# Tuning a minibinder against a Clostridium DUF4829 protein

The target is a DUF4829 domain-containing protein from Clostridium.

Target sequence: MKKILCALIICMFSSFATGCSKDHRQVVKNQNNPKIIIEEYFNHWNNKDSNKMILLHTEARQKDYRNSNMQWEFDNLMSVKLLSCEEVTSKSLIEDEIKRAVDAKVVPKDANNENVKCFNVKFDIKLNNPNEGSRDDGVSQERITLVRNDKNSQWLIQDMGEA

Starting minibinder: MSREERLARVLEEVIEKYGPRLLSEGVSEVDITDPELASRLAKVMPPVSFPRLGAEAEVMGVTLGLYREGNRFYLRRKPS

Predicted structure:
């Protein structure tokens, strides 16, 4: 069964010097930008650095990866490139992801959309042997859920799966 | 042979061997412990350490999901 293809929406955060005093705080810190975490994840994947990929996850997921002795299939990977990263704005999908994150105890019990964000990503995988491996050669789409405990905490990956 | 075709073939075998336990009992999930099947599943499902749905099948009106969670593979009855 095919997943719905997510539309590409590129959100460029730009600063405007317009004379509006409320706009003095338009600069967003890099550690508070969840898209940066996703970009770093795909860069580390392309560099075949599983340790750095794992470190971008919540502590709970880091333990899961390290306990699993996961095989990353780097020998068959030629490259992976992030093509698009579009925030999910569906209230029902976000509410479901918040509930899952609360149930997993990776966010506070009163978490909301300040603690959980979801992104639809497209990425292009090139494989040495496209008839081998657990992933398809070519363009794939997935949904990534990031979480944080509060606005001062780093965004970290909690879930990845087919969109 | 594509990943989807390889997955479809191993899913048929998984359902044949493990599906009857889900369909005939109040059990909601069953682990796929056959080493040959688990090895083939590892070659067609992305390597993740959290629960991830890899395939679905409908059998006798019941939807079954095939999941990977690290090196654990399992079939689960999905709610209808």
């Amino acid at each position: 069964m095919k997943k719905i293809l997510c539309a590409l929406i590129i959100c460029m955060f730009s600063s405007f010097a317009t004379g509006c005093s409320k706009d003095h705080r338009q600069v967003v810190k890099n550690q508070n930008n969840p898209k940066i975490i996703i970009e770093e994840y795909f860069n580390h994947w392309n560099n075949k650095d599983s340790n750095k990929m794992i470190l971008l996850h919540t502590e709970a997921r880091q333990k899961d990866y390290r306990n699993s002795n996961m095989q990353w299939e780097f020998d068959n990977l030629m490259s992976v490139k992030l093509l698009s990263c579009e925030e999910v704005t569906s209230k029902s999908l976000i509410e479901d992801e918040i509930k899952r994150a609360v149930d997993a105890k990776v966010v506070p019990k009163d978490a909301n959309n300040e603690n959980v964000k979801c992104f639809n990503v497209k990425f292009d995988i090139k494989l040495n042997n496209p008839n081998e491996g657990s992933r398809d050669d070519g363009v794939s789409q997935e949904r990534i859920t990031l979480v944080r405990n509060d606005k001062n905490s780093q965004w970290l990956i909690q879930d990845m799966g087919e969109a | 042979m594509s990943r989807e075709e390889r997955l479809a073939r191993v899913l048929e075998e998984v359902i044949e061997k493990y599906g009857p336990r889900l369909l005939s009992e109040g059990v909601s999930e069953v682990d796929i412990t056959d080493p040959e099947l688990a090895s083939r599943l590892a070659k067609v499902m992305p390597p993740v350490s959290f629960p991830r749905l890899g395939a679905e099948a409908e059998v006798m009106g019941v939807t079954l999901g095939l999941y990977r969670e690290g090196n654990r593979f399992y079939l689960r009855r999905k709610p209808s």

All structures and outcomes here are computed predictions, not measurements.

## 1. R3->G, V44->Q, R52->F

The starting design is the first template. Its R3, in helix 1, forms a salt bridge with target D136, while V44, in helix 2, grazes target G133 and S134. R52, in strand 2, pairs with target E142.

Next to the template, this variant is predicted to bind worse. No reliable pose emerges, plausibly because neither glycine nor phenylalanine can form a salt bridge.

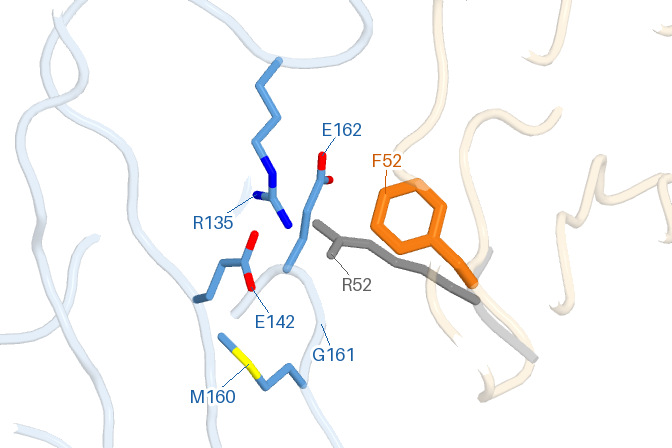
R52->F overlaid on the template's pose, with the old side chain gray, the new one orange, and target residues including R135 and E142 blue. These views use one predicted model apiece and draw its polar contacts as dashes; the description keeps to bonds found in a majority of the models.

## 2. R3->K, S49->E, R52->K

Both salt-bridging arginines become lysine. The binder's loop residue S49, which rests against target D64 and Y65, becomes glutamate.

With these substitutions, the design is expected to be a weaker binder. Its placement is uncertain. Lysine keeps the charge but lacks arginine's flat hydrogen-bonding head, though the glutamate could equally be responsible.

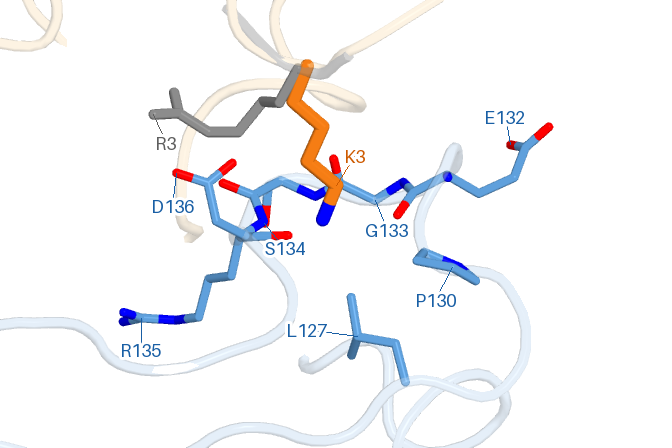
R3->K overlaid on the template's pose, beside target S134, R135 and D136.

## 3. A42->S, V48->D

Binder A42, in helix 2, lightly touches target E73 and S134. Loop residue V48 brushes target Y65 and M70.

In predicted binding, the advantage goes to the variant by a wide margin, and it becomes the template.

The pose shifts. D48 lies against target G161 and hydrogen-bonds to the E162 backbone, despite the like charge of nearby E142. Binder K43 gains a backbone hydrogen bond with target S134, and binder S49 leaves target D64 and Y65 to bond with D159. Since S42 touches what alanine did, the polar residue at 48 is the likelier cause, though it is not tested alone.

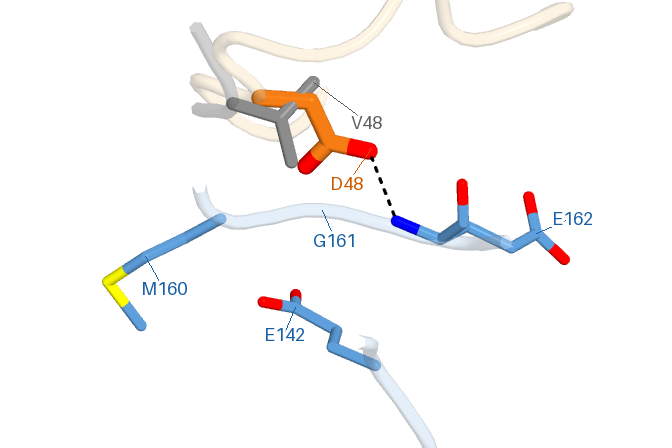
V48->D near target E142, G161 and E162, with the old binder overlaid on the new pose.

## 4. R6->Q, F50->Q

Binder R6, in helix 1, hydrogen-bonds to the backbone of target N131 and G133. Loop residue F50 nestles against target E97, R100, R143 and D159 through G161.

The variant's computed affinity comes out far behind the template's, with no dependable pose. Glutamine offers neither arginine's reach nor phenylalanine's nonpolar face, and either loss could matter.

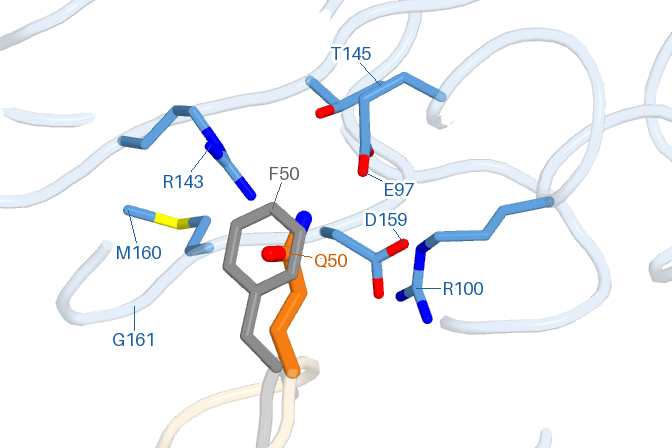
F50->Q overlaid on the template's pose, among target R100, R143 and M160.

## 5. S2->T, R3->Y

Near the binder's N-terminus, S2 just reaches target N131. R3 lies along target S134 through D136, pairing with the aspartate.

This variant is predicted to bind far worse than the template and cannot be placed reliably. Losing the salt bridge seems a likelier cause than the mild change to threonine.

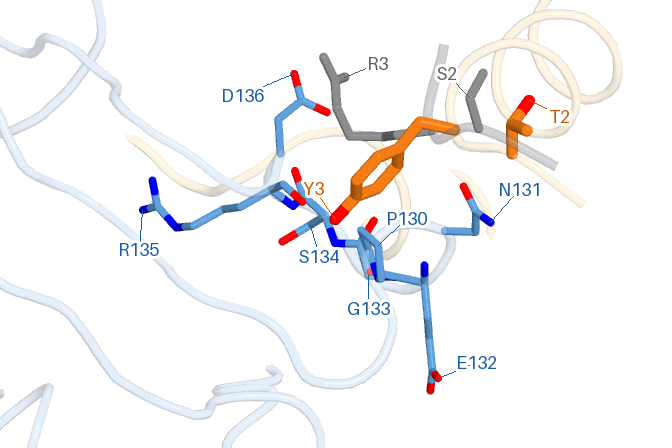
R3->Y and S2->T overlaid on the template's pose, beside target N131 through D136.

## 6. R3->Q, M45->I

Binder R3, the partner of target D136, becomes neutral but stays polar. Loop residue M45, which skims target S134, becomes branched.

The result is expected to be a much weaker binder, and its pose is unresolved. Polarity alone may not satisfy target D136, although isoleucine could also disturb the binder's loop.

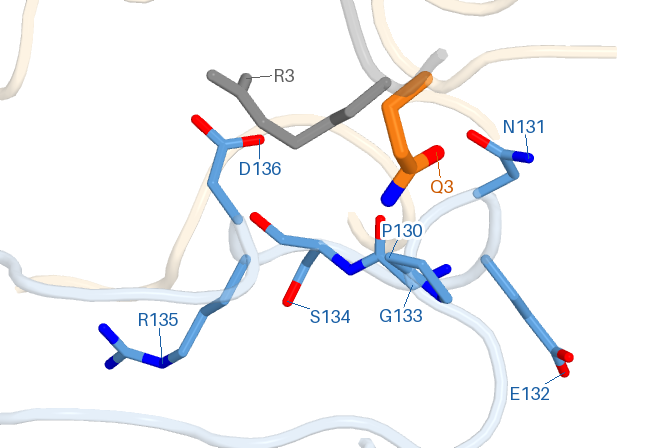
R3->Q overlaid on the template's pose, near target S134, R135 and D136.

## 7. A38->V, S49->D

Binder A38, in helix 2, has no consistent target contact. S49 hydrogen-bonds to target D159 and the M160 backbone.

Predicted binding favors the variant, which becomes the template.

D49 keeps the bonding to target M160, adding a salt bridge with R61 and a hydrogen bond to Y65. These gains plausibly outweigh repulsion from target D159. V38 still makes no steady contact, though an indirect contribution remains possible.

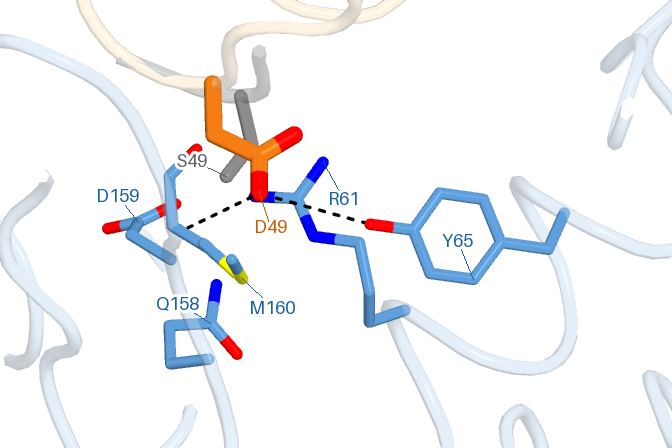
S49->D among target R61, Y65, D159 and M160.

## 8. D48->E, F50->W

Both binder residues grow. D48 bonds to the backbone of target E162, and F50 sits against target R100, R143, D159 through G161, and A163.

Modelled affinity falls far behind the template's, and no convincing pose appears. Charge and aromatic character are preserved, which suggests that size matters at one or both positions.

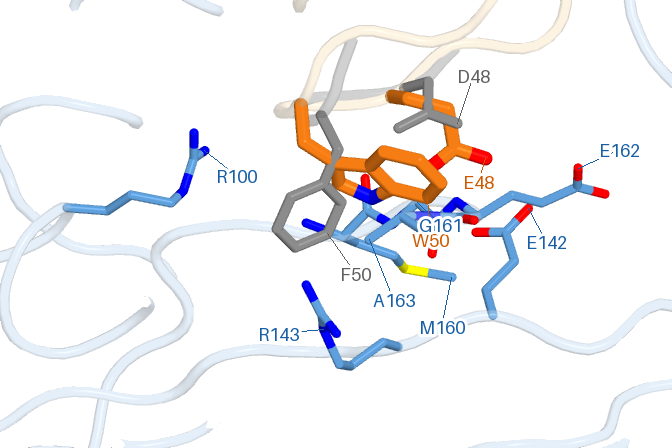
F50->W and D48->E overlaid on the template's pose, near target R143, G161 and E162.

## 9. D49->Q, R52->Q

Binder D49 pairs with target R61, while binder R52 now pairs with target E162.

Next to the template, the variant is predicted to bind far worse. It has no trustworthy pose. Neutral glutamine can preserve neither salt bridge, a likely source of the loss.

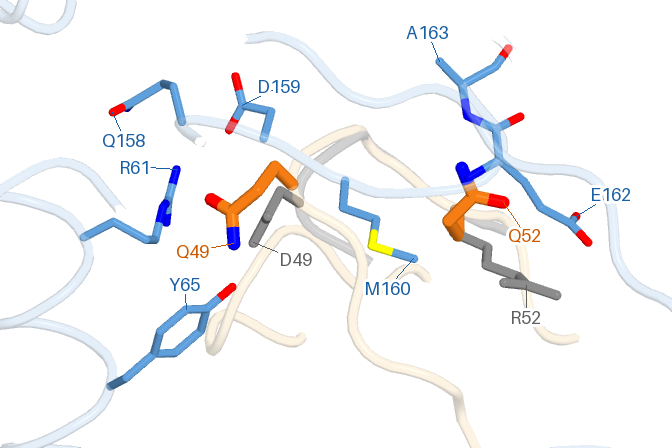
D49->Q and R52->Q overlaid on the template's pose, near target R61, Y65 and E162.

## 10. M1->H, D48->S, R52->H

The binder's first residue grazes target N131. D48 contacts target G161 and the E162 backbone, and R52 forms a salt bridge with that same glutamate.

Carrying these substitutions, the design is expected to be a stronger binder, and it becomes the template.

S48 keeps aspartate's contacts, suggesting that this position needs a small polar group more than a charge. H52 rests on target E162 without a salt bridge, H1 remains peripheral, and binder R3 gains packing against target R135 and D136. The contacts do not reveal which substitution helps.

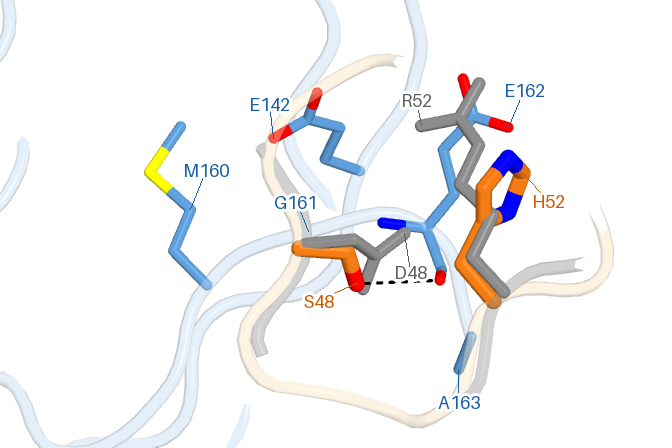
D48->S and R52->H beside target E142, G161 and E162.

## 11. H1->W, S48->Y, F50->H

Binder H1 brushes target N131, and S48 bonds to the target's E162 backbone. F50 covers target R143, D159 through G161, and A163.

In predicted binding, the template has a large advantage.

The pose shifts, with W1 still peripheral. Y48 leans on target E142, G161 and E162 but loses the hydrogen bond. H50 bonds to target E97 and R100, leaving most of phenylalanine's patch. The new contacts apparently cannot replace the original fit.

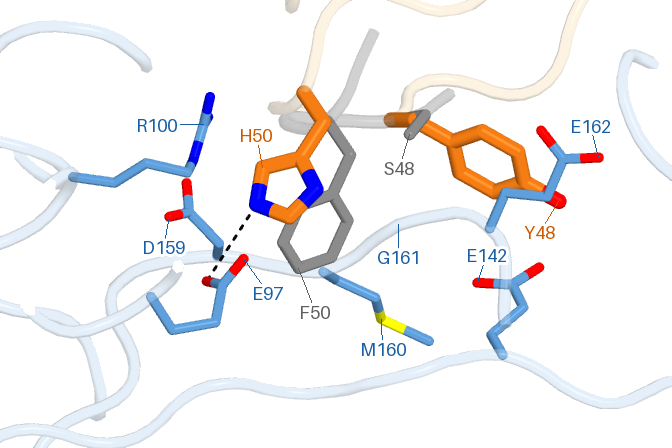
F50->H and S48->Y with target E97, R100, E142 and E162.

## 12. R6->L, D49->E

Binder R6 holds the target backbone at N131 and G133, while D49 links target R61, Y65 and M160.

The variant's computed affinity trails the template's by far, with no settled pose. Leucine's side chain cannot hydrogen-bond, and glutamate may carry its charge beyond the spot that aspartate fits.

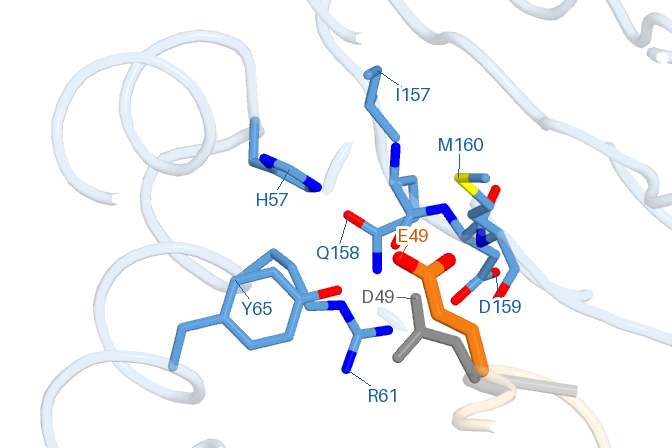
D49->E overlaid on the template's pose, near target R61, Y65 and M160.

## 13. D49->I, F50->D

Binder D49, paired with target R61, turns nonpolar. F50, lying over target D159 through G161, turns acidic.

This variant is predicted to bind far worse than the template, and its position is uncertain. It probably suffers from losing both the salt bridge and the ring, and perhaps from repulsion by target D159.

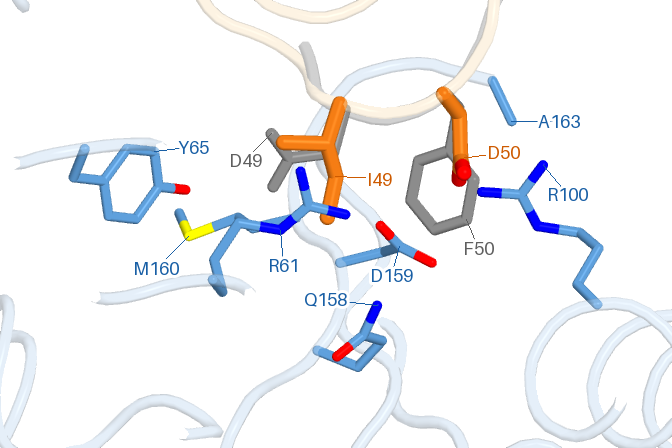
D49->I and F50->D overlaid on the template's pose, near target R61, R100 and D159.

## 14. S42->Y, S48->Y, D49->K

Binder S42 skims target E73 and S134, S48 sits against target G161, and D49 pairs with target R61.

With these substitutions, the binder is expected to be much weaker than the template. No reliable pose is found. Lysine could repel target R61, and the tyrosines may crowd the interface.

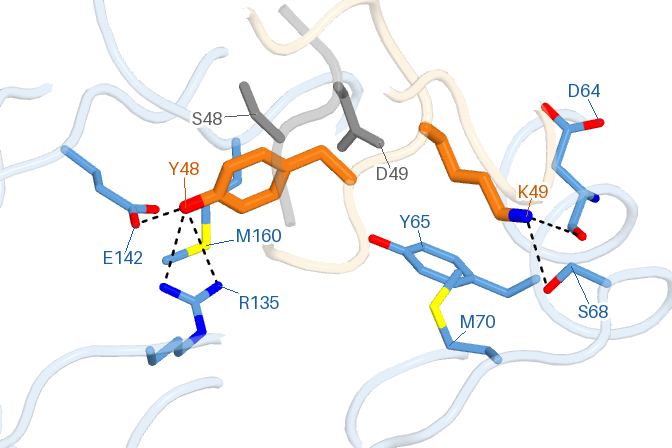
D49->K and S48->Y with target D64, Y65, M70 and R135.

## 15. P46->T, D49->Q, P51->V

Prolines flank D49, the partner of target R61, in the binder's loop. P46 lightly touches target S134 and E162, and P51 grazes target R100, E162 and A163.

Predicted binding strongly favors the template.

The binder docks differently, with T46 on target R135, Q49 on target I10, and V51 on target D64 and Y65. Prolines restrict the backbone, so the loop may have lost its shape along with its salt bridge.

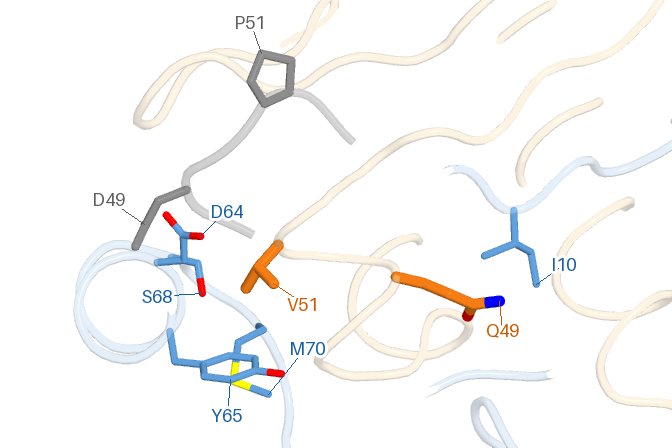
D49->Q and P51->V near target I10, D64 and Y65, with the old binder overlaid on the new pose.

## 16. M45->N, S48->K, D49->Q

In the same loop, M45 brushes target S134, S48 bonds to the target's E162 backbone, and D49 engages target R61 and Y65.

Modelled affinity comes out far behind the template's, without a dependable pose. Neutralizing position 49 and lengthening position 48 are both plausible causes.

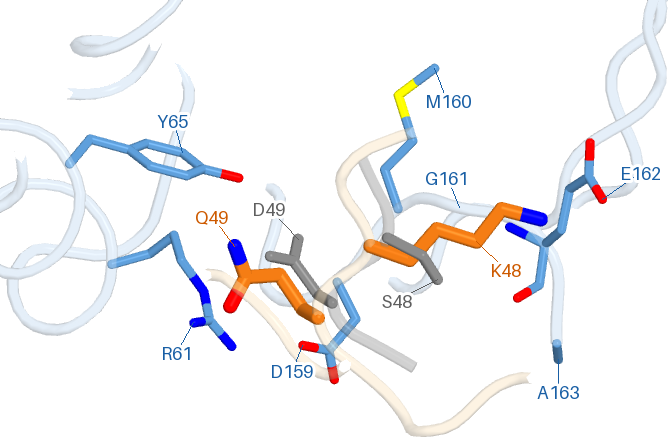
D49->Q and S48->K overlaid on the template's pose, near target R61, G161 and E162.

## 17. R6->Q, H52->R, N71->Q

Binder R6 bonds to the backbone of target N131 and G133. H52 rests on target E162, and loop residue N71 on target S68.

Next to the template, this variant is predicted to bind far worse.

In a shifted pose, R52 restores the salt bridge with target E162, and Q71 bonds to target S68 while touching Y65 and M70. However, Q6 has no steady contact, and binder R3 and S48 lose packing. Those losses appear to outweigh the gains.

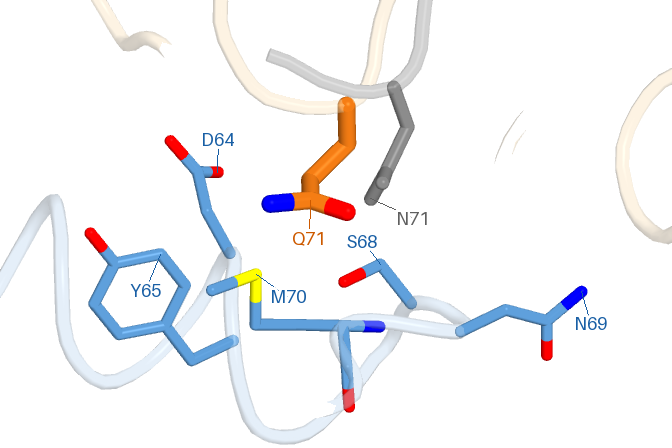
N71->Q beside target Y65, S68 and M70.

## What this target wants

The best design is variant 10, predicted to bind far better than the start. It carries M1->H, A38->V, A42->S, V48->S, S49->D and R52->H.

Final sequence: HSREERLARVLEEVIEKYGPRLLSEGVSEVDITDPELVSRLSKVMPPSDFPHLGAEAEVMGVTLGLYREGNRFYLRRKPS

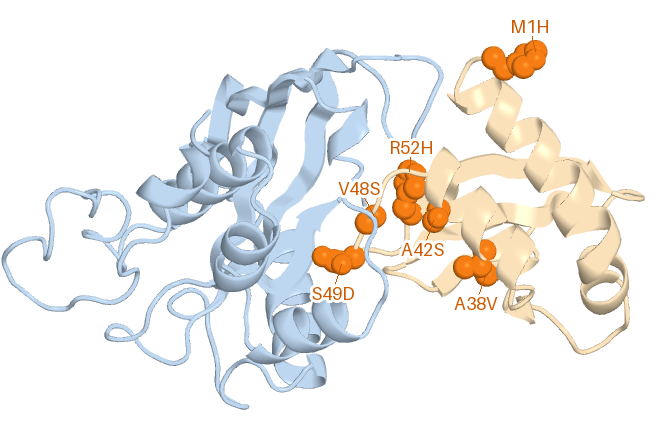
The final complex, with the target pale blue, the binder pale orange, and side chains changed from the start as orange spheres.

The predictions favor a binder loop fitted closely along target D159 through A163. That means a small polar residue at 48 for the target's E162 backbone, aspartate at 49 for target R61, Y65 and M160, and phenylalanine at 50 for packing.

They also favor arginines at binder positions 3 and 6, which grip the target's N131 to D136 loop alongside the backbone of binder K43. Histidine serves at 52, where a salt bridge appears dispensable.

The predictions argue against replacing either of those arginines, enlarging residue 48, or exchanging D49 or F50, even for close relatives. Because every variant combines substitutions, these preferences for individual positions remain inferences.